A glutamate on a helix of the target, a rhodanese domain-containing protein from Eubacteriales, sat against the nanobody's CDR2 and took hydrogen bonds from both its backbone and its side chains. All structures and binding effects here were computed, with a model's rating of the interface standing in for measurement.

Target sequence: MGIFDRFKVLTVNDAINESRTDKNAVLIDIRAKDVYKRGYISGSINIPMTQLELIEKRVPDKEKKIYIVGSYDNEPKKAAKKLKKMGYENAIPGGRMEEHEGPLKKMK

Starting nanobody: QLQLVESGGGLVQAGGSMRLSCAASGTISLLIMGWHRQAPGKQRELVAKIVLNTINYDDSVKGRFTISRDNTKNTVYLQMNSLKVEDTAVYYCAANSLAGPGEVYWGQGTQVTVSS

This is the structural model for those sequences.
Amino acid sequence: MGIFDRFKVLTVNDAINESRTDKNAVLIDIRAKDVYKRGYISGSINIPMTQLELIEKRVPDKEKKIYIVGSYDNEPKKAAKKLKKMGYENAIPGGRMEEHEGPLKKMK
Amino acid sequence: QLQLVESGGGLVQAGGSMRLSCAASGTISLLIMGWHRQAPGKQRELVAKIVLNTINYDDSVKGRFTISRDNTKNTVYLQMNSLKVEDTAVYYCAANSLAGPGEVYWGQGTQVTVSS
């Protein structure tokens, strides 16, 4: 991916940094629970794509910026559209976790 | 239709400094802002990008160029220090919607010429 392409789309590393530097932002990982447990970004919240309605309980403040990371298949953009319909107007699609180059945590 | 207007370009000696400004016609608080440049005979390239708090630079300008934004003035800046002849180019301000469909808006560009 050339540097010009990095302007057209928000990368996963941008989304991580934005979520860590803005106390009114959260990082949502929409991957399946078992995938999340095997490698996730510290401080992220797992809300699988198939269970996005859980966001109303997990992030009740609809004014928060919601940075979304996922996997292949453009899922972050689809998730952002769904969250906006639920009142989360600041839902922002991030990138794919496969492109992440930093440390990950694991659950056992 | 967001409009972007660059200013601050011109002629400067190598080793000198120059500050570019980009005034936007609307709110930029949820936009990815960037500076691109196109040198003669070359393709347009991203020089610096600012999301809200995250900044990225092309390796050729790291330590010399600083991008910043003022959301209250809907303005983005590029401070260019220690300029080199190789920095000669037309510099373009660009914006991309952070939460929207991903359309890129371009300014008309400002010429920066670095003489030795």
């Amino acid at each position: 991916m050339g540097i010009f392409d990095r302007f057209k789309v928000l990368t996963v590393n941008d989304a991580i940094n934005e979520s860590r530097t803005d106390k009114n932002a959260v990082l949502i990982d929409i991957r399946a629970k078992d995938v999340y447990k095997r490698g996730y970004i510290s401080g992220s919240i797992n809300i699988p794509m198939t269970q996005l309605e859980l966001i109303e309980k997990r992030v009740p403040d609809k004014e928060k910026k919601i940075y979304i990371v996922g996997s292949y298949d453009n899922e972050p953009k689809k998730a952002a559209k769904k969250l906006k319909k639920m009142g989360y107007e600041n839902a922002i699609p991030g990138g794919r976790m496969e492109e992440h180059e930093g440390p990950l945590k694991k659950m056992k | 239709q967001l409009q972007l207007v660059e200013s601050g370009g011109g002629l400067v000696q190598a080793g000198g400094s120059m500050r570019l400004s980009c005034a936007a016609s609307g709110t930029i608080s949820l936009l990815i802002m960037g500076w691109h440049r196109q040198a003669p005979g070359k393709q347009r390239e991203l020089v610096a990008k600012i999301v809200l708090n995250t900044i990225n630079y092309d390796d050729s300008v790291k330590g010399r160029f600083t991008i910043s934004r003022d959301n209250t003035k809907n303005t983005v800046y590029l401070q260019m220090n220690s300029l080199k002849v190789e920095d000669t180019a037309v510099y373009y301000c660009a914006a991309n919607s952070l939460a929207g469909p991903g359309e890129v808006y371009w300014g008309q560009g400002t010429q920066v010429t670095v003489s030795s």

Numbering is sequential along each chain and follows no antibody scheme. The glutamate was target E18, with D14 and N17 on the same helix, while target F7 lay among binder I32, H36, L46, K49, A94, N96 and V104. Each variant was made by mutating the parent, meaning the best binder up to that point.

The first variant combined D58→I and A94→Y. D58 in CDR2 had only grazed target I3, while A94 in CDR3 lay against target F7. The variant was predicted to bind far worse and could not be placed reliably on the target. Tyrosine may have been too large for the space beside F7, though its effect was not separated from that of I58.

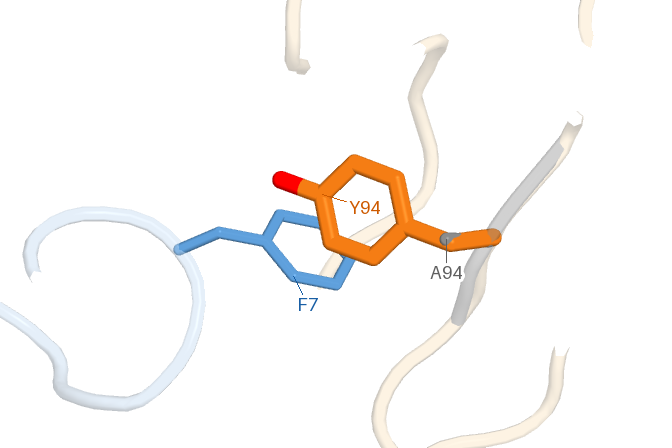
Binder A94→Y near target F7, laid onto the parent's pose, with the old side chain gray, the new one orange and the target blue. Here and below, any dashes link polar atoms that lie close in one sampled model; the text goes by what most predictions agree on, which may be fewer bonds.

Next came I32→W and L52→N. I32 in CDR1 had touched target F7, and L52 in CDR2 rested on target K65 while its backbone bonded to E18. The pair came out far behind in the prediction, with no dependable pose. The indole could have crowded F7, and asparagine would offer little nonpolar surface to the lysine's aliphatic stem.

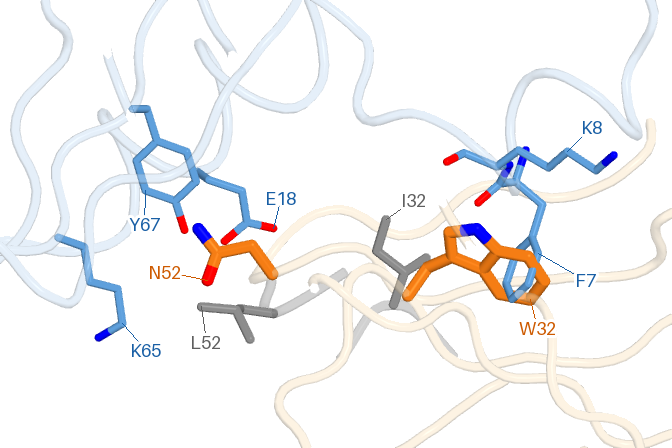
Binder L52→N and I32→W laid onto the parent's pose, with target F7, K8, E18, K65 and Y67.

L52→G removed the same side chain from target K65 and came with E103→Q, at a CDR3 position with no regular contact. Predicted binding was weaker, and the geometry was uncertain. Glycine can still make a backbone hydrogen bond, but its flexibility may have loosened the turn facing target E18.

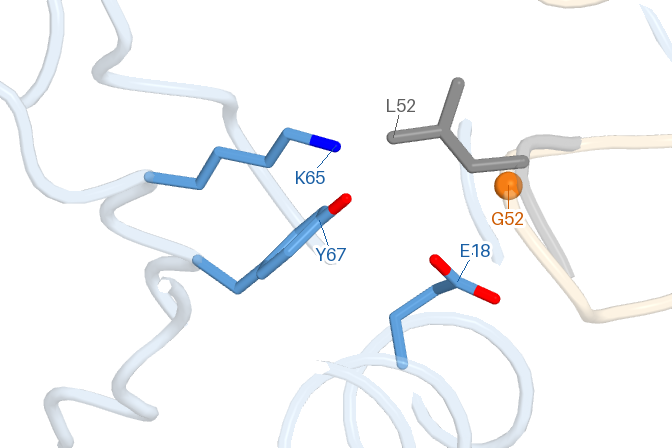
Binder L52→G with target E18, K65 and Y67.

T54→L and N56→S both faced the helix. T54 had leaned on target D14 and N17 and hydrogen-bonded to N17 and E18, while binder N56 bonded to target D14. The mutations were predicted to weaken binding greatly, and no credible complex emerged. Leucine lacks threonine's hydroxyl and serine has less reach than asparagine, so the polar network probably suffered.

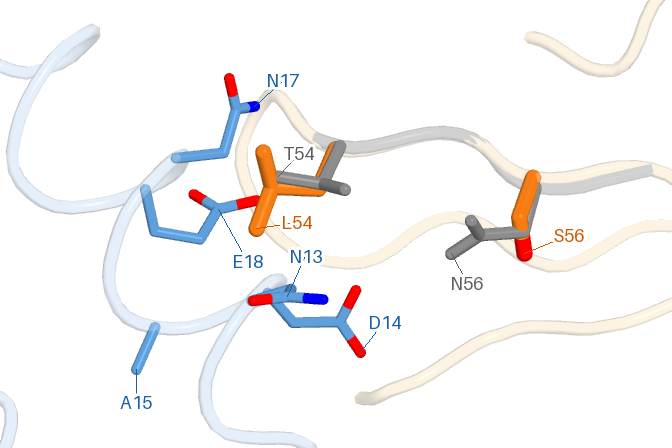
Binder T54→L and N56→S laid onto the parent's pose, beside target D14, N17 and E18.

Another variant carried I32→V, V51→A and N96→D. I32 had contacted target F7, and V51 covered target L10, D14 and E18. N96 touched target F7 and bonded to the backbone of F7 and K8. This design was far inferior by the score, and its placement was unresolved. The smaller side chains may have left gaps, and aspartate cannot donate hydrogen bonds as the amide can.

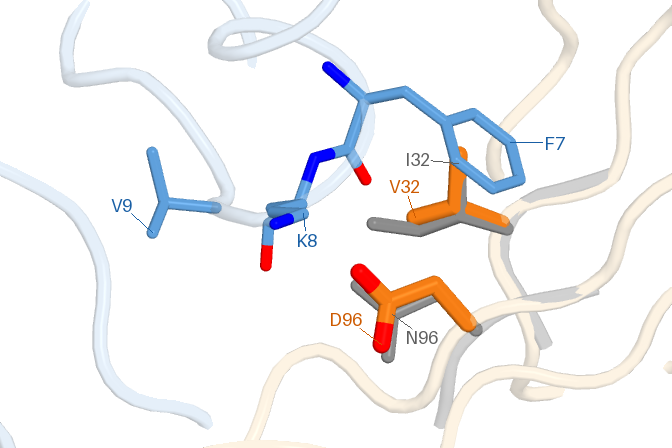
Binder N96→D and I32→V laid onto the parent's pose, near target F7, K8 and V9.

N53→D and N56→D turned two CDR2 amides into acids. N53 had bonded to target E18 and touched T21, and N56 had bonded to target D14. Predicted binding was much weaker. There was no trustworthy pose to inspect, but repulsion from the target's acidic D14 and E18 was a plausible cause.

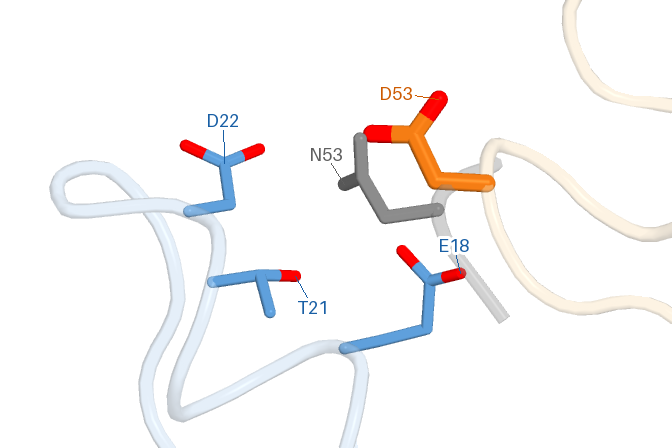
Binder N53→D with target E18, T21 and D22.

L52→M, N96→Y and A99→V were tried together. L52 had met target E18 and K65, N96 had bonded to the target backbone at F7 and K8, and the backbone of A99 had bonded to target K84. This variant was predicted to bind better and became the parent. M52 kept the bond to target E18 but left K65, Y96 gave up the hydrogen bonds and lay against target F7 and K8, and V99 kept its bond while reaching target N90.

Elsewhere, binder L30 picked up target K65 and N90, and binder K49 gained a bond to the backbone of target F7, although K49 and N56 both let go of target D14. The added CDR3 packing may have outweighed the polar losses, but no single mutation could be credited.

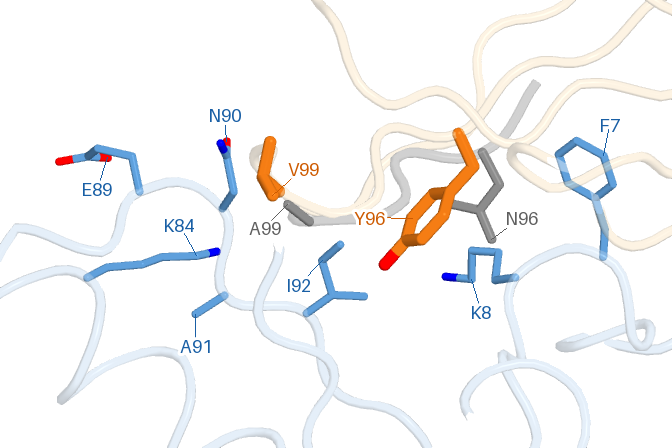
Binder A99→V and N96→Y with target F7, K8, K84, N90 and I92.

On this parent came G34→Y, D58→N and Y96→V. G34 had just brushed target F7, D58 had no consistent partner, and Y96 lay on target F7 and K8. The variant fell far behind in the prediction and had no well-defined pose. A ring in place of glycine may have obstructed F7, while valine would have covered less of it than Y96 did.

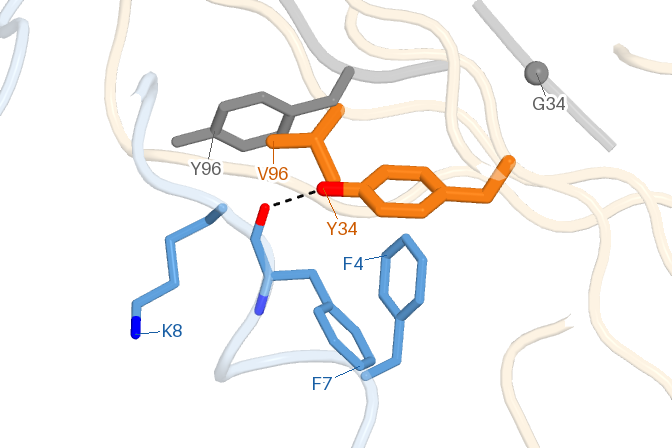
Binder Y96→V and G34→Y with target F4, F7 and K8.

I32→L and Y96→R changed two neighbours of target F7, the tyrosine also touching target K8. The design was predicted to bind much worse. Yet both new residues kept those contacts, and R96 added a bond to the K8 backbone. Binder K49 exchanged its bond to target F7 for a salt bridge with D14, and binder L30 lost target N90. These contacts hardly explained so large a drop, though a positive charge beside target K8 may have been costly.

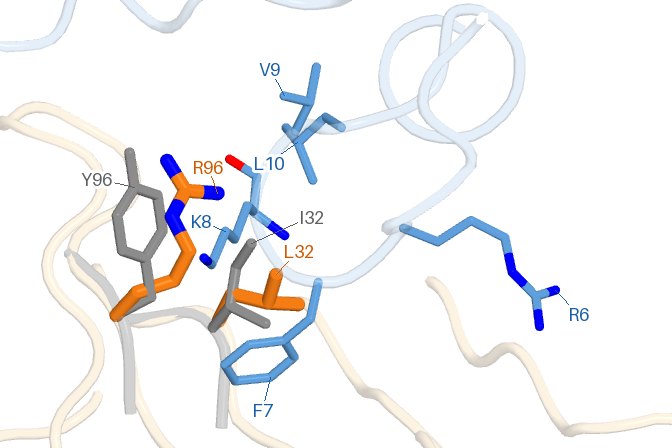
Binder Y96→R and I32→L with the target stretch from R6 to L10.

Y96→L and V104→P replaced CDR3 residues that both rested on target F7 and K8. The result was inferior by the score. Both replacements still touched F7 and K8. Binder K49 and E103 formed salt bridges with target D14 and K8 respectively, and binder V99 reached target I92, while K49 lost its bond to target F7. The added contacts did not account for the outcome; perhaps leucine fitted less well than the ring, or proline strained the loop.

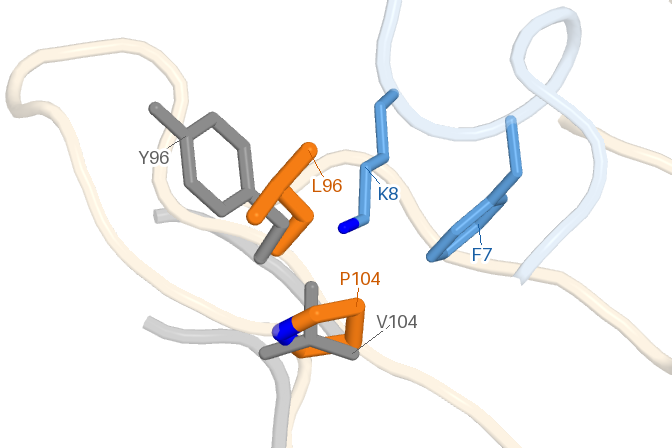
Binder Y96→L and V104→P with target F7 and K8.

The next set was K49→Y, V99→T and V104→I. K49 had lain along target F7 and bonded to the backbone of R6, F7 and V9. V99 had met target K84 and N90, and V104 target F7 and K8. Predicted binding was far weaker, with no settled arrangement. One likely factor was that a tyrosine hydroxyl cannot serve a cluster of backbone carbonyls as a lysine's ammonium group can.

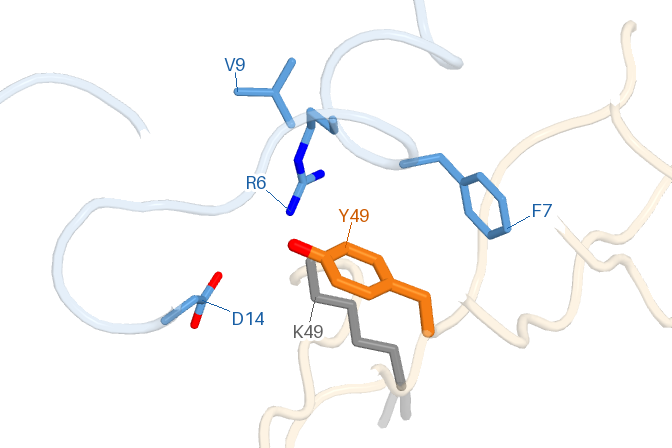
Binder K49→Y with target R6, F7, V9 and D14.

M52→L restored the starting residue and was paired with S97→N. M52 had offered only its backbone bond to target E18, and S97 had no lasting contact. The variant came out ahead in the prediction, and both mutations were carried forward. L52 kept that bond and regained target K65, while N97 stayed off the interface. Binder V99 gained target I92, and binder L30 lost target N90. Leucine's packing was the more visible explanation, but N97 might have helped shape CDR3.

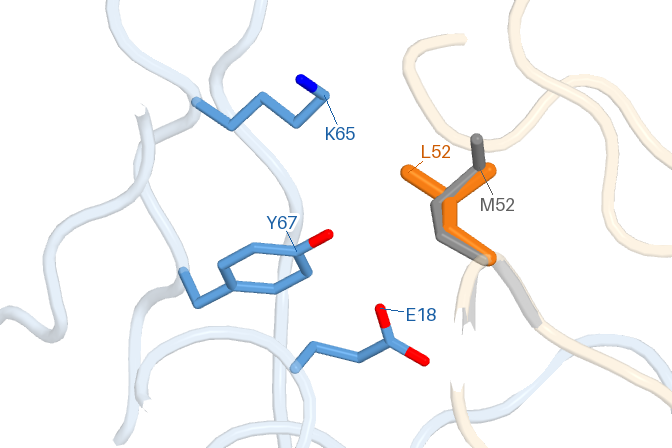
Binder M52→L with target E18, K65 and Y67.

K49→Y then appeared with L52→H and L98→V. K49 had held the target backbone around F7, L52 had met target E18 and K65, and L98 sat on target L10 and I92. The combination was predicted to weaken binding sharply and gave no reliable pose. Besides the loss of the lysine's bonds, the shorter valine may have fallen short of that hydrophobic patch.

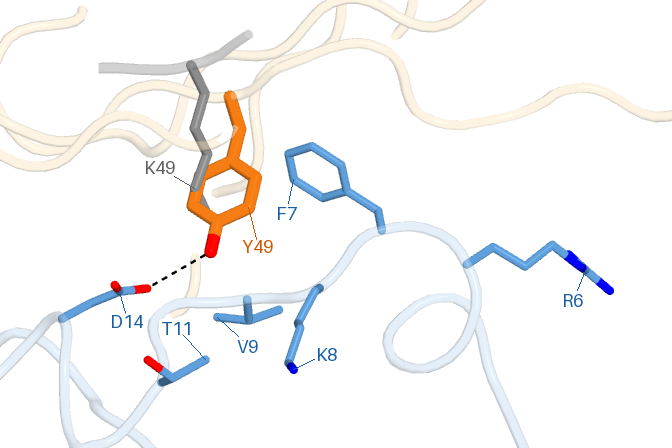
Binder K49→Y among target R6, F7, K8, V9, T11 and D14.

N53→Q lengthened a residue bonded to target E18 and T21, and L98→I moved the branch point of one lying on target L10 and I92. The variant was far inferior by the score, and its binding mode was unclear. Since both mutations preserved chemical character, exact length or shape probably mattered at one or both sites.

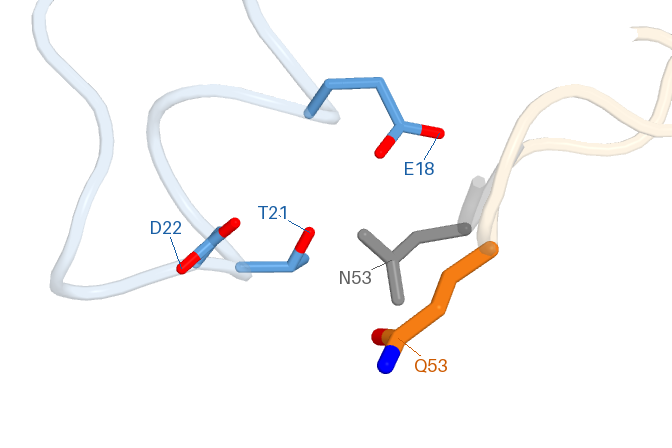
Binder N53→Q with target E18, T21 and D22.

L30→G was combined with V104→P. L30 in CDR1 had touched target K65, and V104 target F7 and K8. This design was predicted to bind far worse and could not be positioned with confidence. Both variants containing P104 had now lost ground, which suggested a poor fit for proline, although removing the leucine could also have contributed.

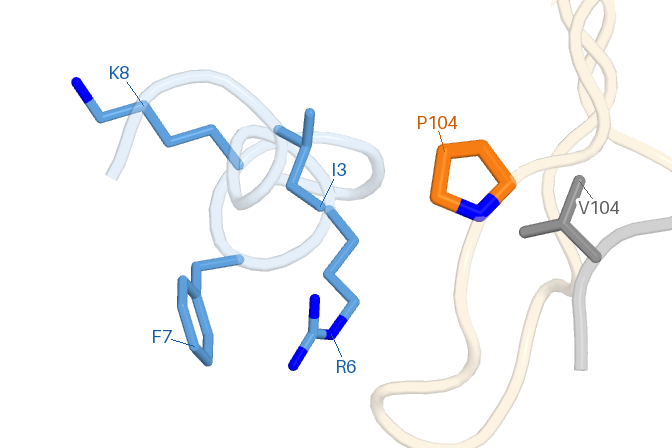
Binder V104→P with target I3, R6, F7 and K8.

I32→L, L52→G and Y96→L spanned all three CDRs. The old residues had contacted target F7, target E18 and K65, and target F7 and K8, respectively. The variant came out far behind in the prediction, without a convincing pose. G52 and L96 had each appeared in a losing variant before, and together they may have thinned the packing on both sides of the site.

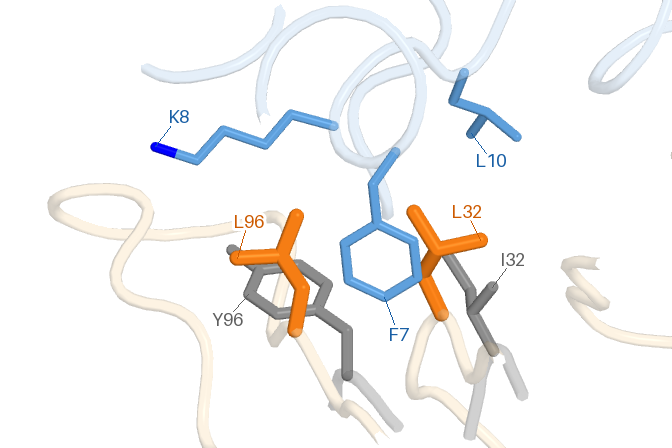
Binder Y96→L and I32→L with target F7, K8 and L10.

I32→L was also paired with G100→R. I32 had lain on target F7, and G100 in CDR3 only skimmed target K84. Predicted binding was stronger, and both mutations were kept. The pose shifted, putting L32 on target V9 and L10, while R100 found no stable partner. Binder L30 regained target N90, binder K49 recovered its salt bridge with target D14, and binder L52 reached target D22. Binder H36 lost target F7, and binder L46 and K49 lost target R6. The new seating may explain the gain, but L32 had also featured in two much poorer variants, so it could not take the credit alone.

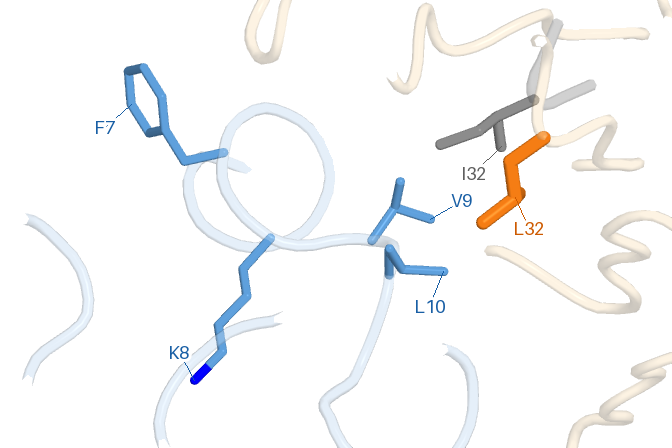
Binder I32→L with target F7, K8, V9 and L10.

That variant was the best overall and was predicted to bind far better than the start, with a confidently modelled interface. It carried I32→L, N96→Y, S97→N, A99→V and G100→R.

Final nanobody: QLQLVESGGGLVQAGGSMRLSCAASGTISLLLMGWHRQAPGKQRELVAKIVLNTINYDDSVKGRFTISRDNTKNTVYLQMNSLKVEDTAVYYCAAYNLVRPGEVYWGQGTQVTVSS

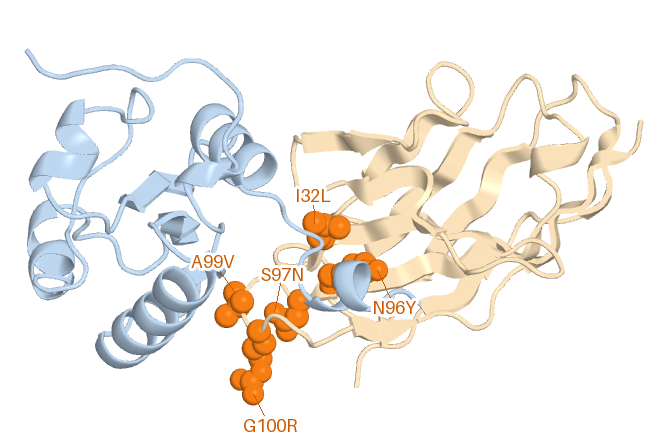
The whole final complex, with the target pale blue, the binder pale orange and the side chains that differ from the start as orange spheres.

Against this target, the predictions favored a compact, polar CDR2 on the helix. The binder backbone at positions 52 to 54 bonded to target E18, and the neutral N53, T54 and N56 served target T21, N17 and D14. They also favored lysine at binder position 49, linking target D14 and the backbone of V9.

Around that core they favored well-fitted hydrophobic side chains: L32 and aromatic Y96 on target V9, L98 on target L10 and I92, L30 on target K65 and N90, V99 on target K84 and N90, and V51 and L52 beside target E18. Target F7, prominent at first, was no longer a steady contact in the final pose. Because mutations always came in groups, the things to avoid are inferences: acids facing target D14 and E18, large rings at binder positions 32, 34, 49 and 94, a charge at 96, glycine at 30 or 52, and proline at 104.